# Side-chain changes in a nanobody against a bacterial clan AA aspartic protease

The nanobody covers a two-part surface on its target, a bacterial clan AA aspartic protease. One part is a largely helical patch where an arginine stands beside leucines and a tyrosine. The other is a short strand of isoleucines and lysines, together with its approach. All structures and binding outcomes here come from computational prediction, and none is measured.

Target sequence: MDDIYVPIIVENYRDRLLTENGYLEPENIRSEKVRVLADSGSTMLVLPQDLIERLGLIIKKDKVIVTYADERKEERPVAGTLTVRVGDRSMETDCVVNPPTSEPLLGQIILERLDLLVDCKEGKLIPRPEWPYLPMLKLK

Starting nanobody sequence: QVQLQESGGGLVQAGGSLRLSCAASGSSIEDLDIGWYRQAPGKQREFVAISYGEYSNYAGSVKGRFTISRDNAKNTVYLQMNSLEPEDTAVYYCNVIIDKTVYWGQGTQVTVSA

Backbone model:
Amino acid sequence: MDDIYVPIIVENYRDRLLTENGYLEPENIRSEKVRVLADSGSTMLVLPQDLIERLGLIIKKDKVIVTYADERKEERPVAGTLTVRVGDRSMETDCVVNPPTSEPLLGQIILERLDLLVDCKEGKLIPRPEWPYLPMLKLK
Amino acid sequence: QVQLQESGGGLVQAGGSLRLSCAASGSSIEDLDIGWYRQAPGKQREFVAISYGEYSNYAGSVKGRFTISRDNAKNTVYLQMNSLEPEDTAVYYCNVIIDKTVYWGQGTQVTVSA
């Protein structure tokens, strides 16, 4: 299966909140367009540290354990809060901090929350065909 | 409800230094992000620096000249401003966001003369 790269917009949620309350002009929201690897094998959004710093996100003291295919485990910092926009769908989230210039990953939590499916034939993310207007989520 | 009070502003010559304080009451700052912003006359409010725990981040225009720090025991965040330039002249505000509500201080004037 070929890798699927998706354009997303990530932005500083703190800036967004200040703008909504009239304290910051919209052009001053720190925001980046990013091509990310859609990776249903990853749990979270994963971003390189240099992007996180340009966005002005807070790197938290809380950490997560990441597990690799060979069962190695590492601690990684978490950063946030950011808004992720994929097409016309968006959510607020934290992300895992990877080394500078590493490849961004769009993980399963984002795909499920936005209810986006990987279309391997067309190499893109698509909404659920039977109800494409809004995300369809399970409550259990 | 949290209240913030800035202090330490004043008039300084270019190349000089000032230290601003943002004292909080009504809530501990230990688990809060405290941001510094500034607004010059006729200009938009802009980000200066943010502190959360040991983490800090700065606007590009002040990086290397300004240092943010905190003293949890005094419930206070500081902004050390070195190598001040006339372009740093502004009212400086601190803020905190709690449950999506933004709380601002009243601001402190910093004036840098040539």
């Amino acid at each position: 299966m070929d890798d699927i790269y998706v354009p997303i917009i990530v932005e500083n949620y703190r800036d967004r909140l200040l703008t909504e309350n009239g304290y910051l002009e919209p052009e001053n929201i720190r925001s980046e367009k990013v091509r990310v690897l859609a990776d249903s094998g990853s749990t979270m959004l994963v971003l390189p540290q240099d992007l996180i710093e340009r966005l002005g996100l807070i790197i938290k003291k809380d950490k997560v354990i990441v597990t690799y295919a060979d069962e190695r485990k590492e601690e990684r910092p978490v950063a946030g809060t950011l808004t992720v926009r994929v097409g016309d769908r968006s959510m607020e989230t934290d992300c895992v901090v990877n080394p500078p210039t590493s490849e961004p990953l769009l993980g399963q939590i984002i795909l499920e929350r936005l209810d986006l499916l990987v279309d391997c034939k067309e190499g893109k993310l698509i909404p659920r065909p039977e109800w494409p207007y809004l995300p369809m989520l399970k409550l259990k | 409800q949290v209240q913030l009070q800035e202090s330490g502003g004043g008039l300084v010559q270019a190349g000089g230094s000032l230290r601003l304080s943002c004292a909080a009451s009504g809530s501990s700052i230990e688990d809060l992000d405290i941001g510094w912003y500034r607004q010059a006359p006729g200009k938009q409010r802009e980000f200066v620096a943010i502190s959360y725990g040991e983490y800090s981040n700065y606007a590009g225009s002040v990086k290397g000249r300004f240092t943010i720090s905190r003293d949890n025991a005094k419930n206070t965040v500081y902004l050390q401003m070195n190598s001040l330039e006339p372009e740093d002249t502004a009212v400086y505000y601190c803020n905190v966001i709690i449950d999506k509500t933004v709380y601002w201080g009243q601001g402190t004037q910093v004036t840098v003369s040539a």

Numbering runs sequentially along each chain and follows no antibody scheme. In the starting model, binder D33, Y37, I50, N95 and I97 surround target R14. CDR3 covers target L17, L18 and Y23, while CDR2 lies along target L57 to K60. Each variant changes the incumbent, the best nanobody so far, and is compared with it.

## G35D and N57D

For G35D with N57D, the predicted binding verdict is strongly unfavorable. In the incumbent, G35 of CDR1 grazes target R14, and N57 of CDR2 hydrogen-bonds to the backbone of target E53. The variant has no reliable docking position. Aspartate lacks asparagine's hydrogen-bond donor and may be repelled by target E53, but the two changes cannot be separated.

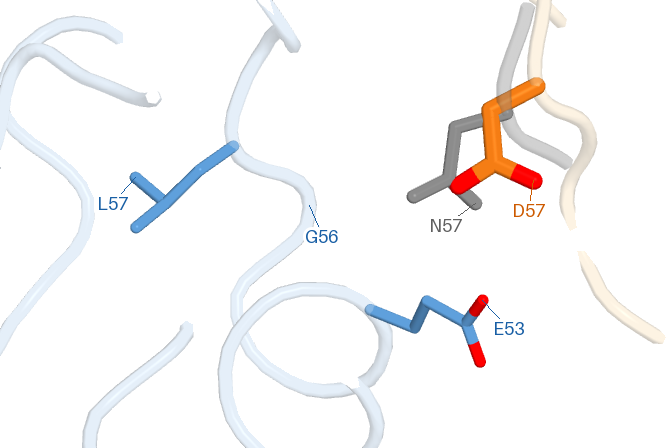
N57D is shown near target E53, G56 and L57, with the old side chain gray, the new one orange and target residues blue. Throughout, dashed lines are the polar contacts of just the one model drawn; a bond that most other predictions lack is treated as absent in the text.

## V102L

Once V102L is made, the binder is expected to grip far more loosely than the incumbent. V102 in CDR3 rests against target L18 and Y23, whereas the leucine variant cannot be placed with confidence. Both residues are hydrophobic, so the difficulty probably lies in shape: leucine branches one carbon farther from the backbone.

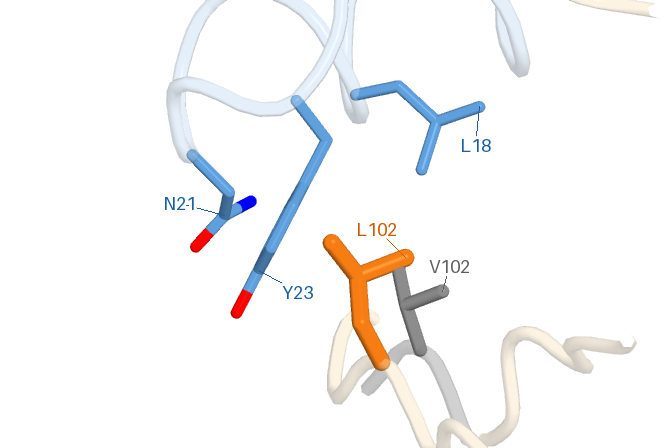
V102L is shown with target L18, N21 and Y23.

## Y52W

When Y52W is modeled, the complex is greatly destabilized. Y52 in CDR2 lies against target I58 and K60, and no dependable arrangement emerges with tryptophan. The larger double ring may not fit beside the strand.

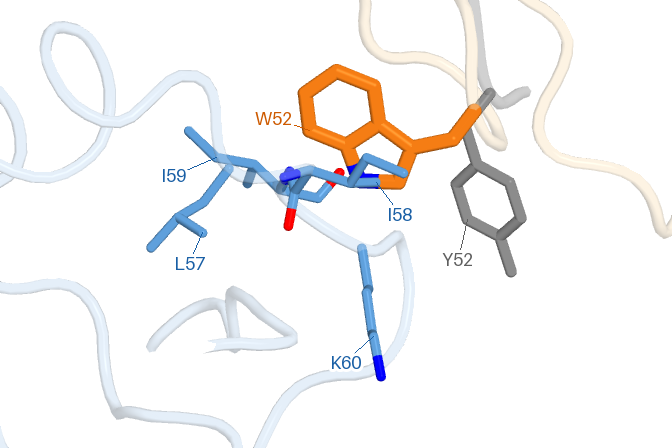
Y52W is overlaid on the earlier design's pose beside target L57, I58, I59 and K60.

## D33L and I34A

The computed verdict on D33L with I34A is heavily unfavorable. In CDR1, D33 forms a salt bridge with target R14 and touches target I58, while I34 only brushes the arginine. The variant's placement is uncertain. Loss of the charge pair is a plausible cause, although shrinking I34 could also disturb the nanobody's own packing.

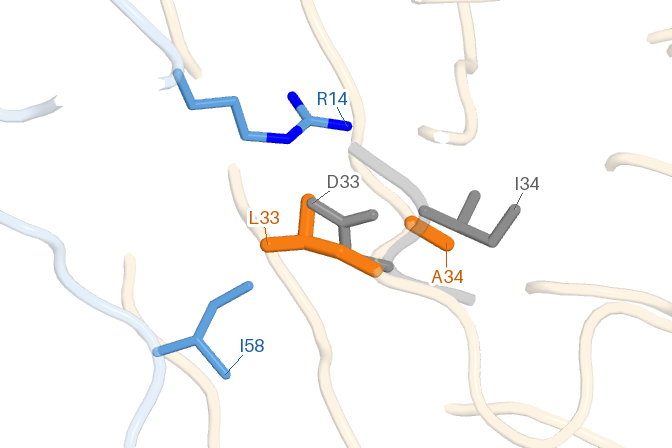
D33L and I34A are overlaid on the earlier design's pose beside target R14 and I58.

## D33W

With D33W, the predicted hold on the target is much weaker than the incumbent's. Tryptophan cannot keep the salt bridge to target R14, and no trustworthy binding geometry results. This single change suggests that position 33 needs a negative charge, modest size, or both.

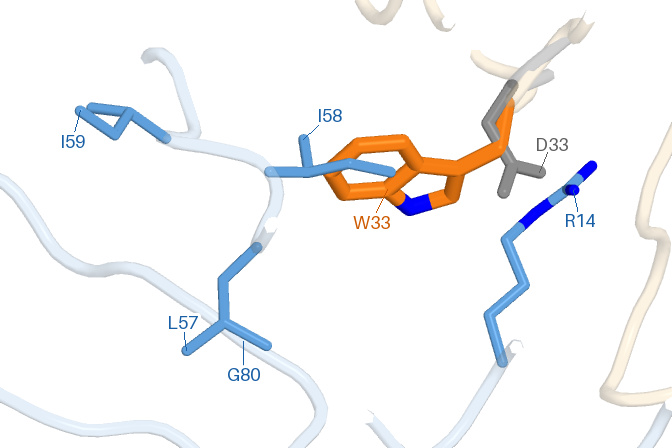
D33W is overlaid on the earlier design's pose beside target R14, L57, I58, I59 and G80.

## Y55D

Modeling Y55D destabilizes the complex. Y55 in CDR2 covers target L57, I58 and I59 and hydrogen-bonds to the L57 backbone. The variant's contacts are unresolved, but a short, charged side chain is presumably a poor substitute for a ring on this nonpolar stretch.

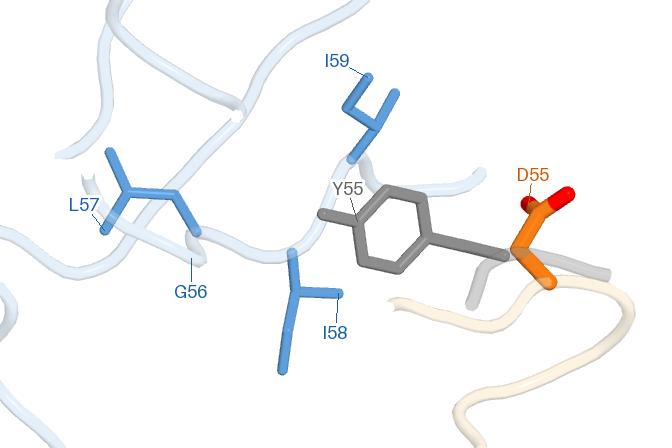
Y55D is shown with target G56, L57, I58 and I59.

## N57K

For N57K, the binding prediction is strongly unfavorable. The original amide bonds to the backbone of target E53, and the lysine variant finds no reliable position. A positive charge near that glutamate is apparently no replacement for a compact, neutral hydrogen-bonding group.

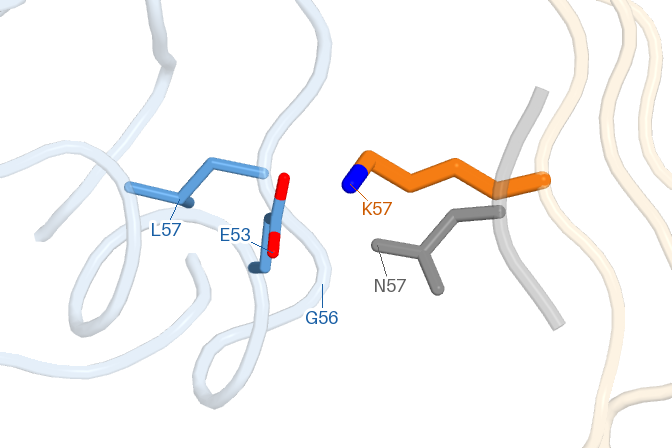
N57K is shown with target E53, G56 and L57.

## E54A

After E54A, the binder is predicted to hold the target far more loosely. E54 in CDR2 has no persistent target contact, and the variant cannot be docked convincingly. The contacts do not explain this loss.

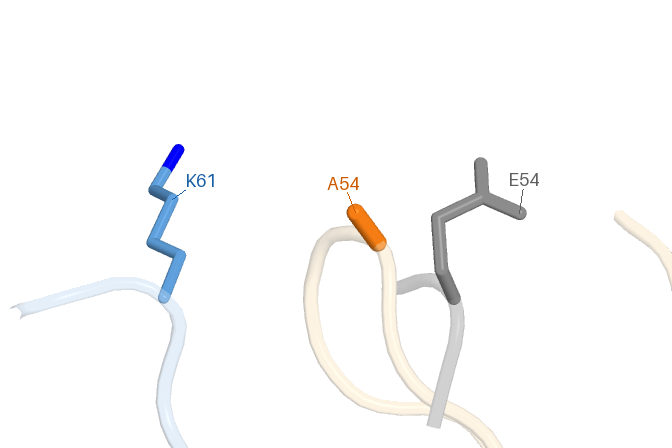
E54A is shown with target K61.

## V102I

When V102I is modeled, the complex is stabilized. Isoleucine keeps valine's contacts with target L18 and Y23 and also reaches target L17 and N21. Elsewhere, binder D33 gains a backbone hydrogen bond with target R14. Unlike leucine, isoleucine adds a carbon while retaining valine's branch at the beta carbon, which probably extends the packing without upsetting it. V102I is carried forward.

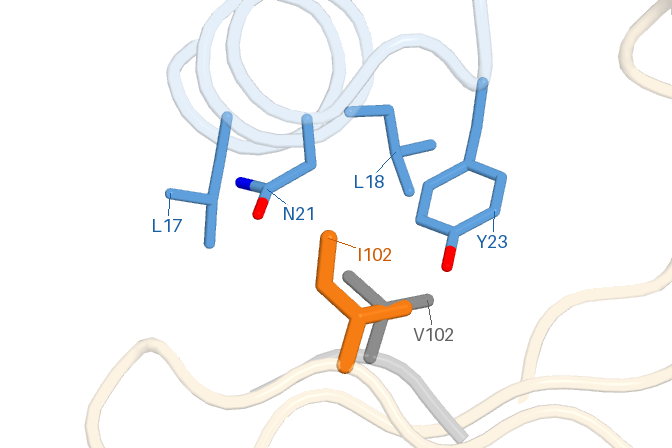
V102I is shown with target L17, L18, N21 and Y23.

## D33E and V96T

For D33E with V96T, the predicted verdict is favorable. E33 keeps the salt bridge to target R14 and the contact with target I58, though not the backbone hydrogen bond. In CDR3, V96 skims target R14, while T96 makes no lasting contact. A salt bridge from binder D31 to target K61 and a hydrogen bond from binder Y37 to target R14 also disappear. These losses do not account for the improvement, and neither change can be credited alone. Both pass into the new incumbent.

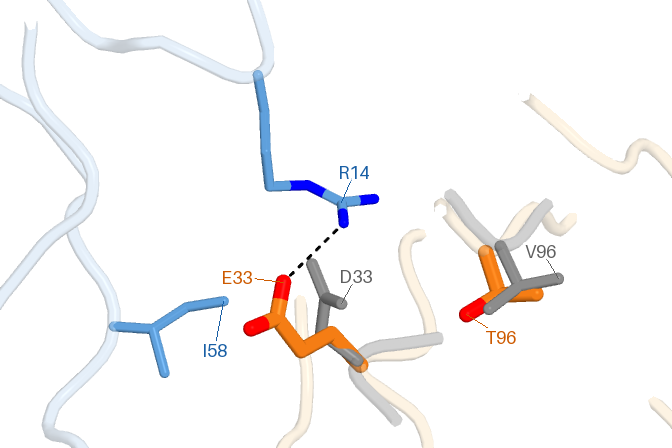
D33E and V96T are shown with target R14 and I58.

## G53K

Once G53K is made, the binder is expected to grip more tightly than the incumbent. Neither residue at this CDR2 position contacts the target steadily, but other positions change partners. Binder E33 gains a salt bridge with target K60 and leaves target I58. Binder N57 acquires a hydrogen bond to the target L57 backbone as binder Y55 loses its own. Replacing a flexible glycine may therefore act indirectly, by reshaping the loop. G53K is retained.

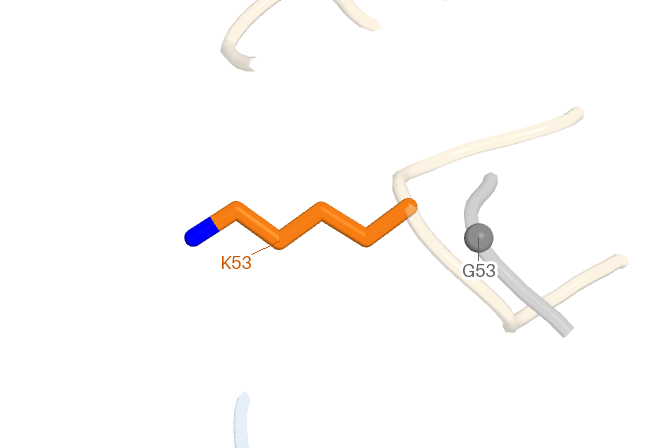
G53K is shown with no target residue close enough to be drawn.

## I97F and I102F

Modeling I97F with I102F destabilizes the complex severely. In CDR3, I97 meets target R14 and L17, and I102 meets target L17, L18, N21 and Y23. No credible placement is found for the variant. Two rigid rings may crowd this helical patch, though their separate effects are not resolved here.

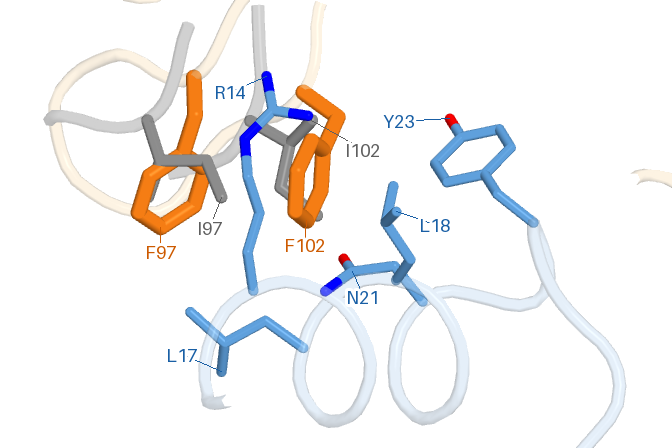
I97F and I102F are shown with target R14, L17, L18, N21 and Y23.

## Y55F and I97F

The computed verdict on Y55F with I97F is strongly unfavorable. In the incumbent, Y55 now lies against target I58, I59 and D62 and hydrogen-bonds to the D62 backbone. F55, lacking the hydroxyl, only grazes target I59. F97 keeps target R14 and L17 and adds L18, and binder K100 gains a hydrogen bond to target Y13.

However, binder E33 and Y52 both lose target K60, and binder I102 loses target L17. The loosened hold on the strand seems to outweigh the new contacts, but either change could be responsible.

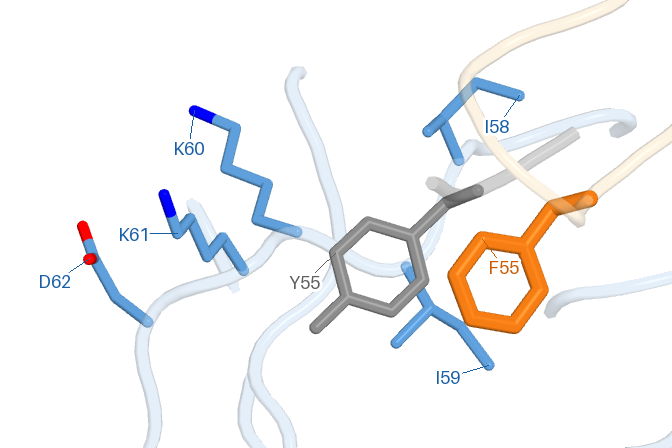
Y55F is shown with target I58, I59, K60, K61 and D62.

## N95H

With N95H, the predicted grip is looser than the incumbent's. Histidine at this CDR3 position still hydrogen-bonds to target R14 and also presses against it, while binder Y55 gains a hydrogen bond to target D62. The added contacts leave the decline unexplained, although the ring may be a tight fit beside the arginine.

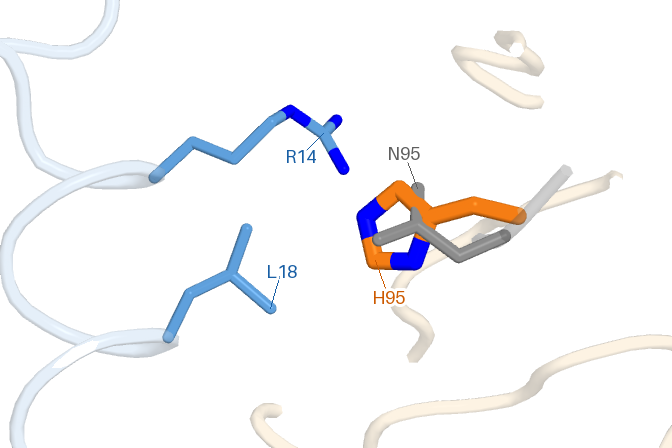
N95H is shown with target R14 and L18.

## Y55R and I97S

When Y55R and I97S are modeled together, the complex is greatly destabilized. The changes remove the aromatic ring from target I58, I59 and D62 and a hydrophobic side chain from target R14 and L17. The variant has no dependable pose. Poorer packing at either site could be the cause.

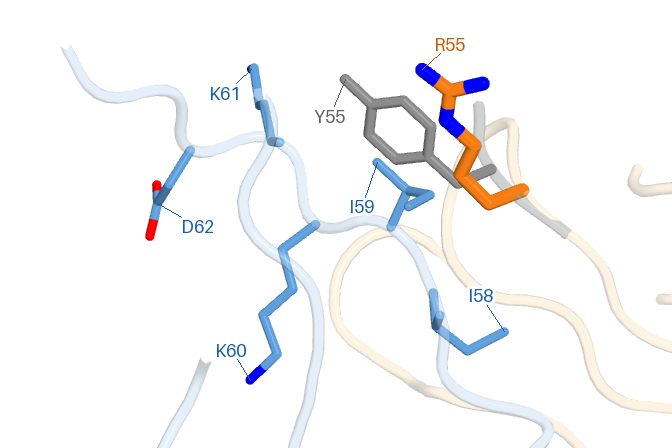
Y55R is shown with target I58, I59, K60, K61 and D62.

## Y52N

For Y52N, the predicted binding verdict is about neutral. Asparagine keeps tyrosine's contact with target I58, gives up target K60 and adds a hydrogen bond to the target I59 backbone. Binder E33 gains a backbone hydrogen bond with target R14 but loses its salt bridge to target K60, and binder K53 comes near the like-charged target K61. Gains and losses appear to cancel, and the incumbent keeps Y52.

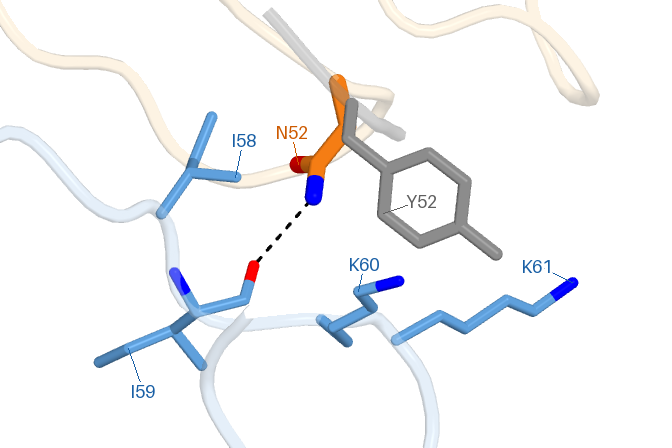
Y52N is shown with target I58, I59, K60 and K61.

## I102F

With I102F alone, the binder is expected to hold far more loosely than the incumbent. Phenylalanine retains target L17 and L18 but loses N21 and Y23. Taken with the valine and leucine results, this suggests that the site prefers a beta-branched shape over hydrophobic bulk.

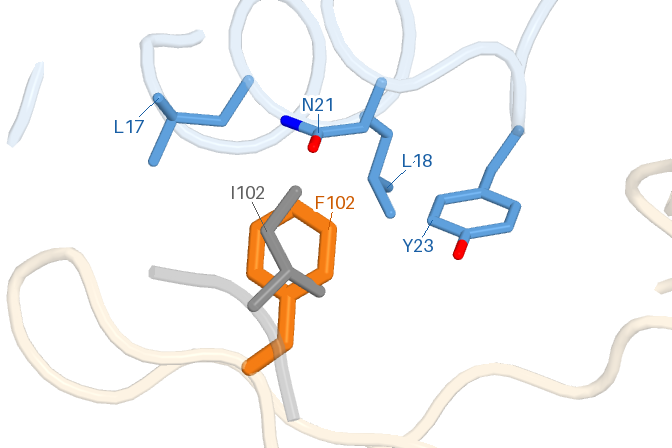
I102F is shown with target L17, L18, N21 and Y23.

## The design with D33E, G53K, V96T and V102I

The best design overall carries D33E, G53K, V96T and V102I. It is predicted to bind far better than the starting nanobody, and its interface is modeled with confidence.

Final nanobody sequence: QVQLQESGGGLVQAGGSLRLSCAASGSSIEDLEIGWYRQAPGKQREFVAISYKEYSNYAGSVKGRFTISRDNAKNTVYLQMNSLEPEDTAVYYCNTIIDKTIYWGQGTQVTVSA

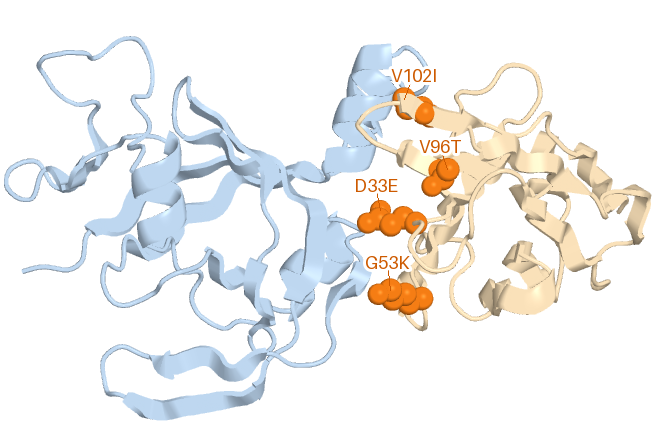
The whole final complex is shown with the target pale blue, the binder pale orange and the side chains that differ from the start as orange spheres.

## What the predictions favor against this target

Around target R14, the predictions favor an acidic residue at binder position 33, where glutamate in the final design also pairs with target K60. Binder N95 supplies a compact hydrogen-bond partner for the arginine, and binder I50 and I97 flank it. On the patch formed by target L17, L18, N21 and Y23, a beta-branched side chain is preferred at binder position 102, with isoleucine ahead of valine. Framework residues Y37 and W104 add to this packing, while binder Q44 and F47 contact target E25, E27, N28 and R30. None of these framework positions is varied.

Along the strand, the models favor tyrosine at binder position 55 and asparagine at 57, both bonding to the target backbone. Position 52 accepts tyrosine or asparagine. Lysine at 53 and glutamate at 54 are preferred despite making no steady contact, so residues outside the contact surface also need care.

The single changes to avoid are tryptophan at 33 or 52, alanine at 54, aspartate at 55, lysine at 57, histidine at 95, and leucine or phenylalanine at 102. Replacements of I97 also fare poorly, but always in company with another change, so the case for keeping it is less direct.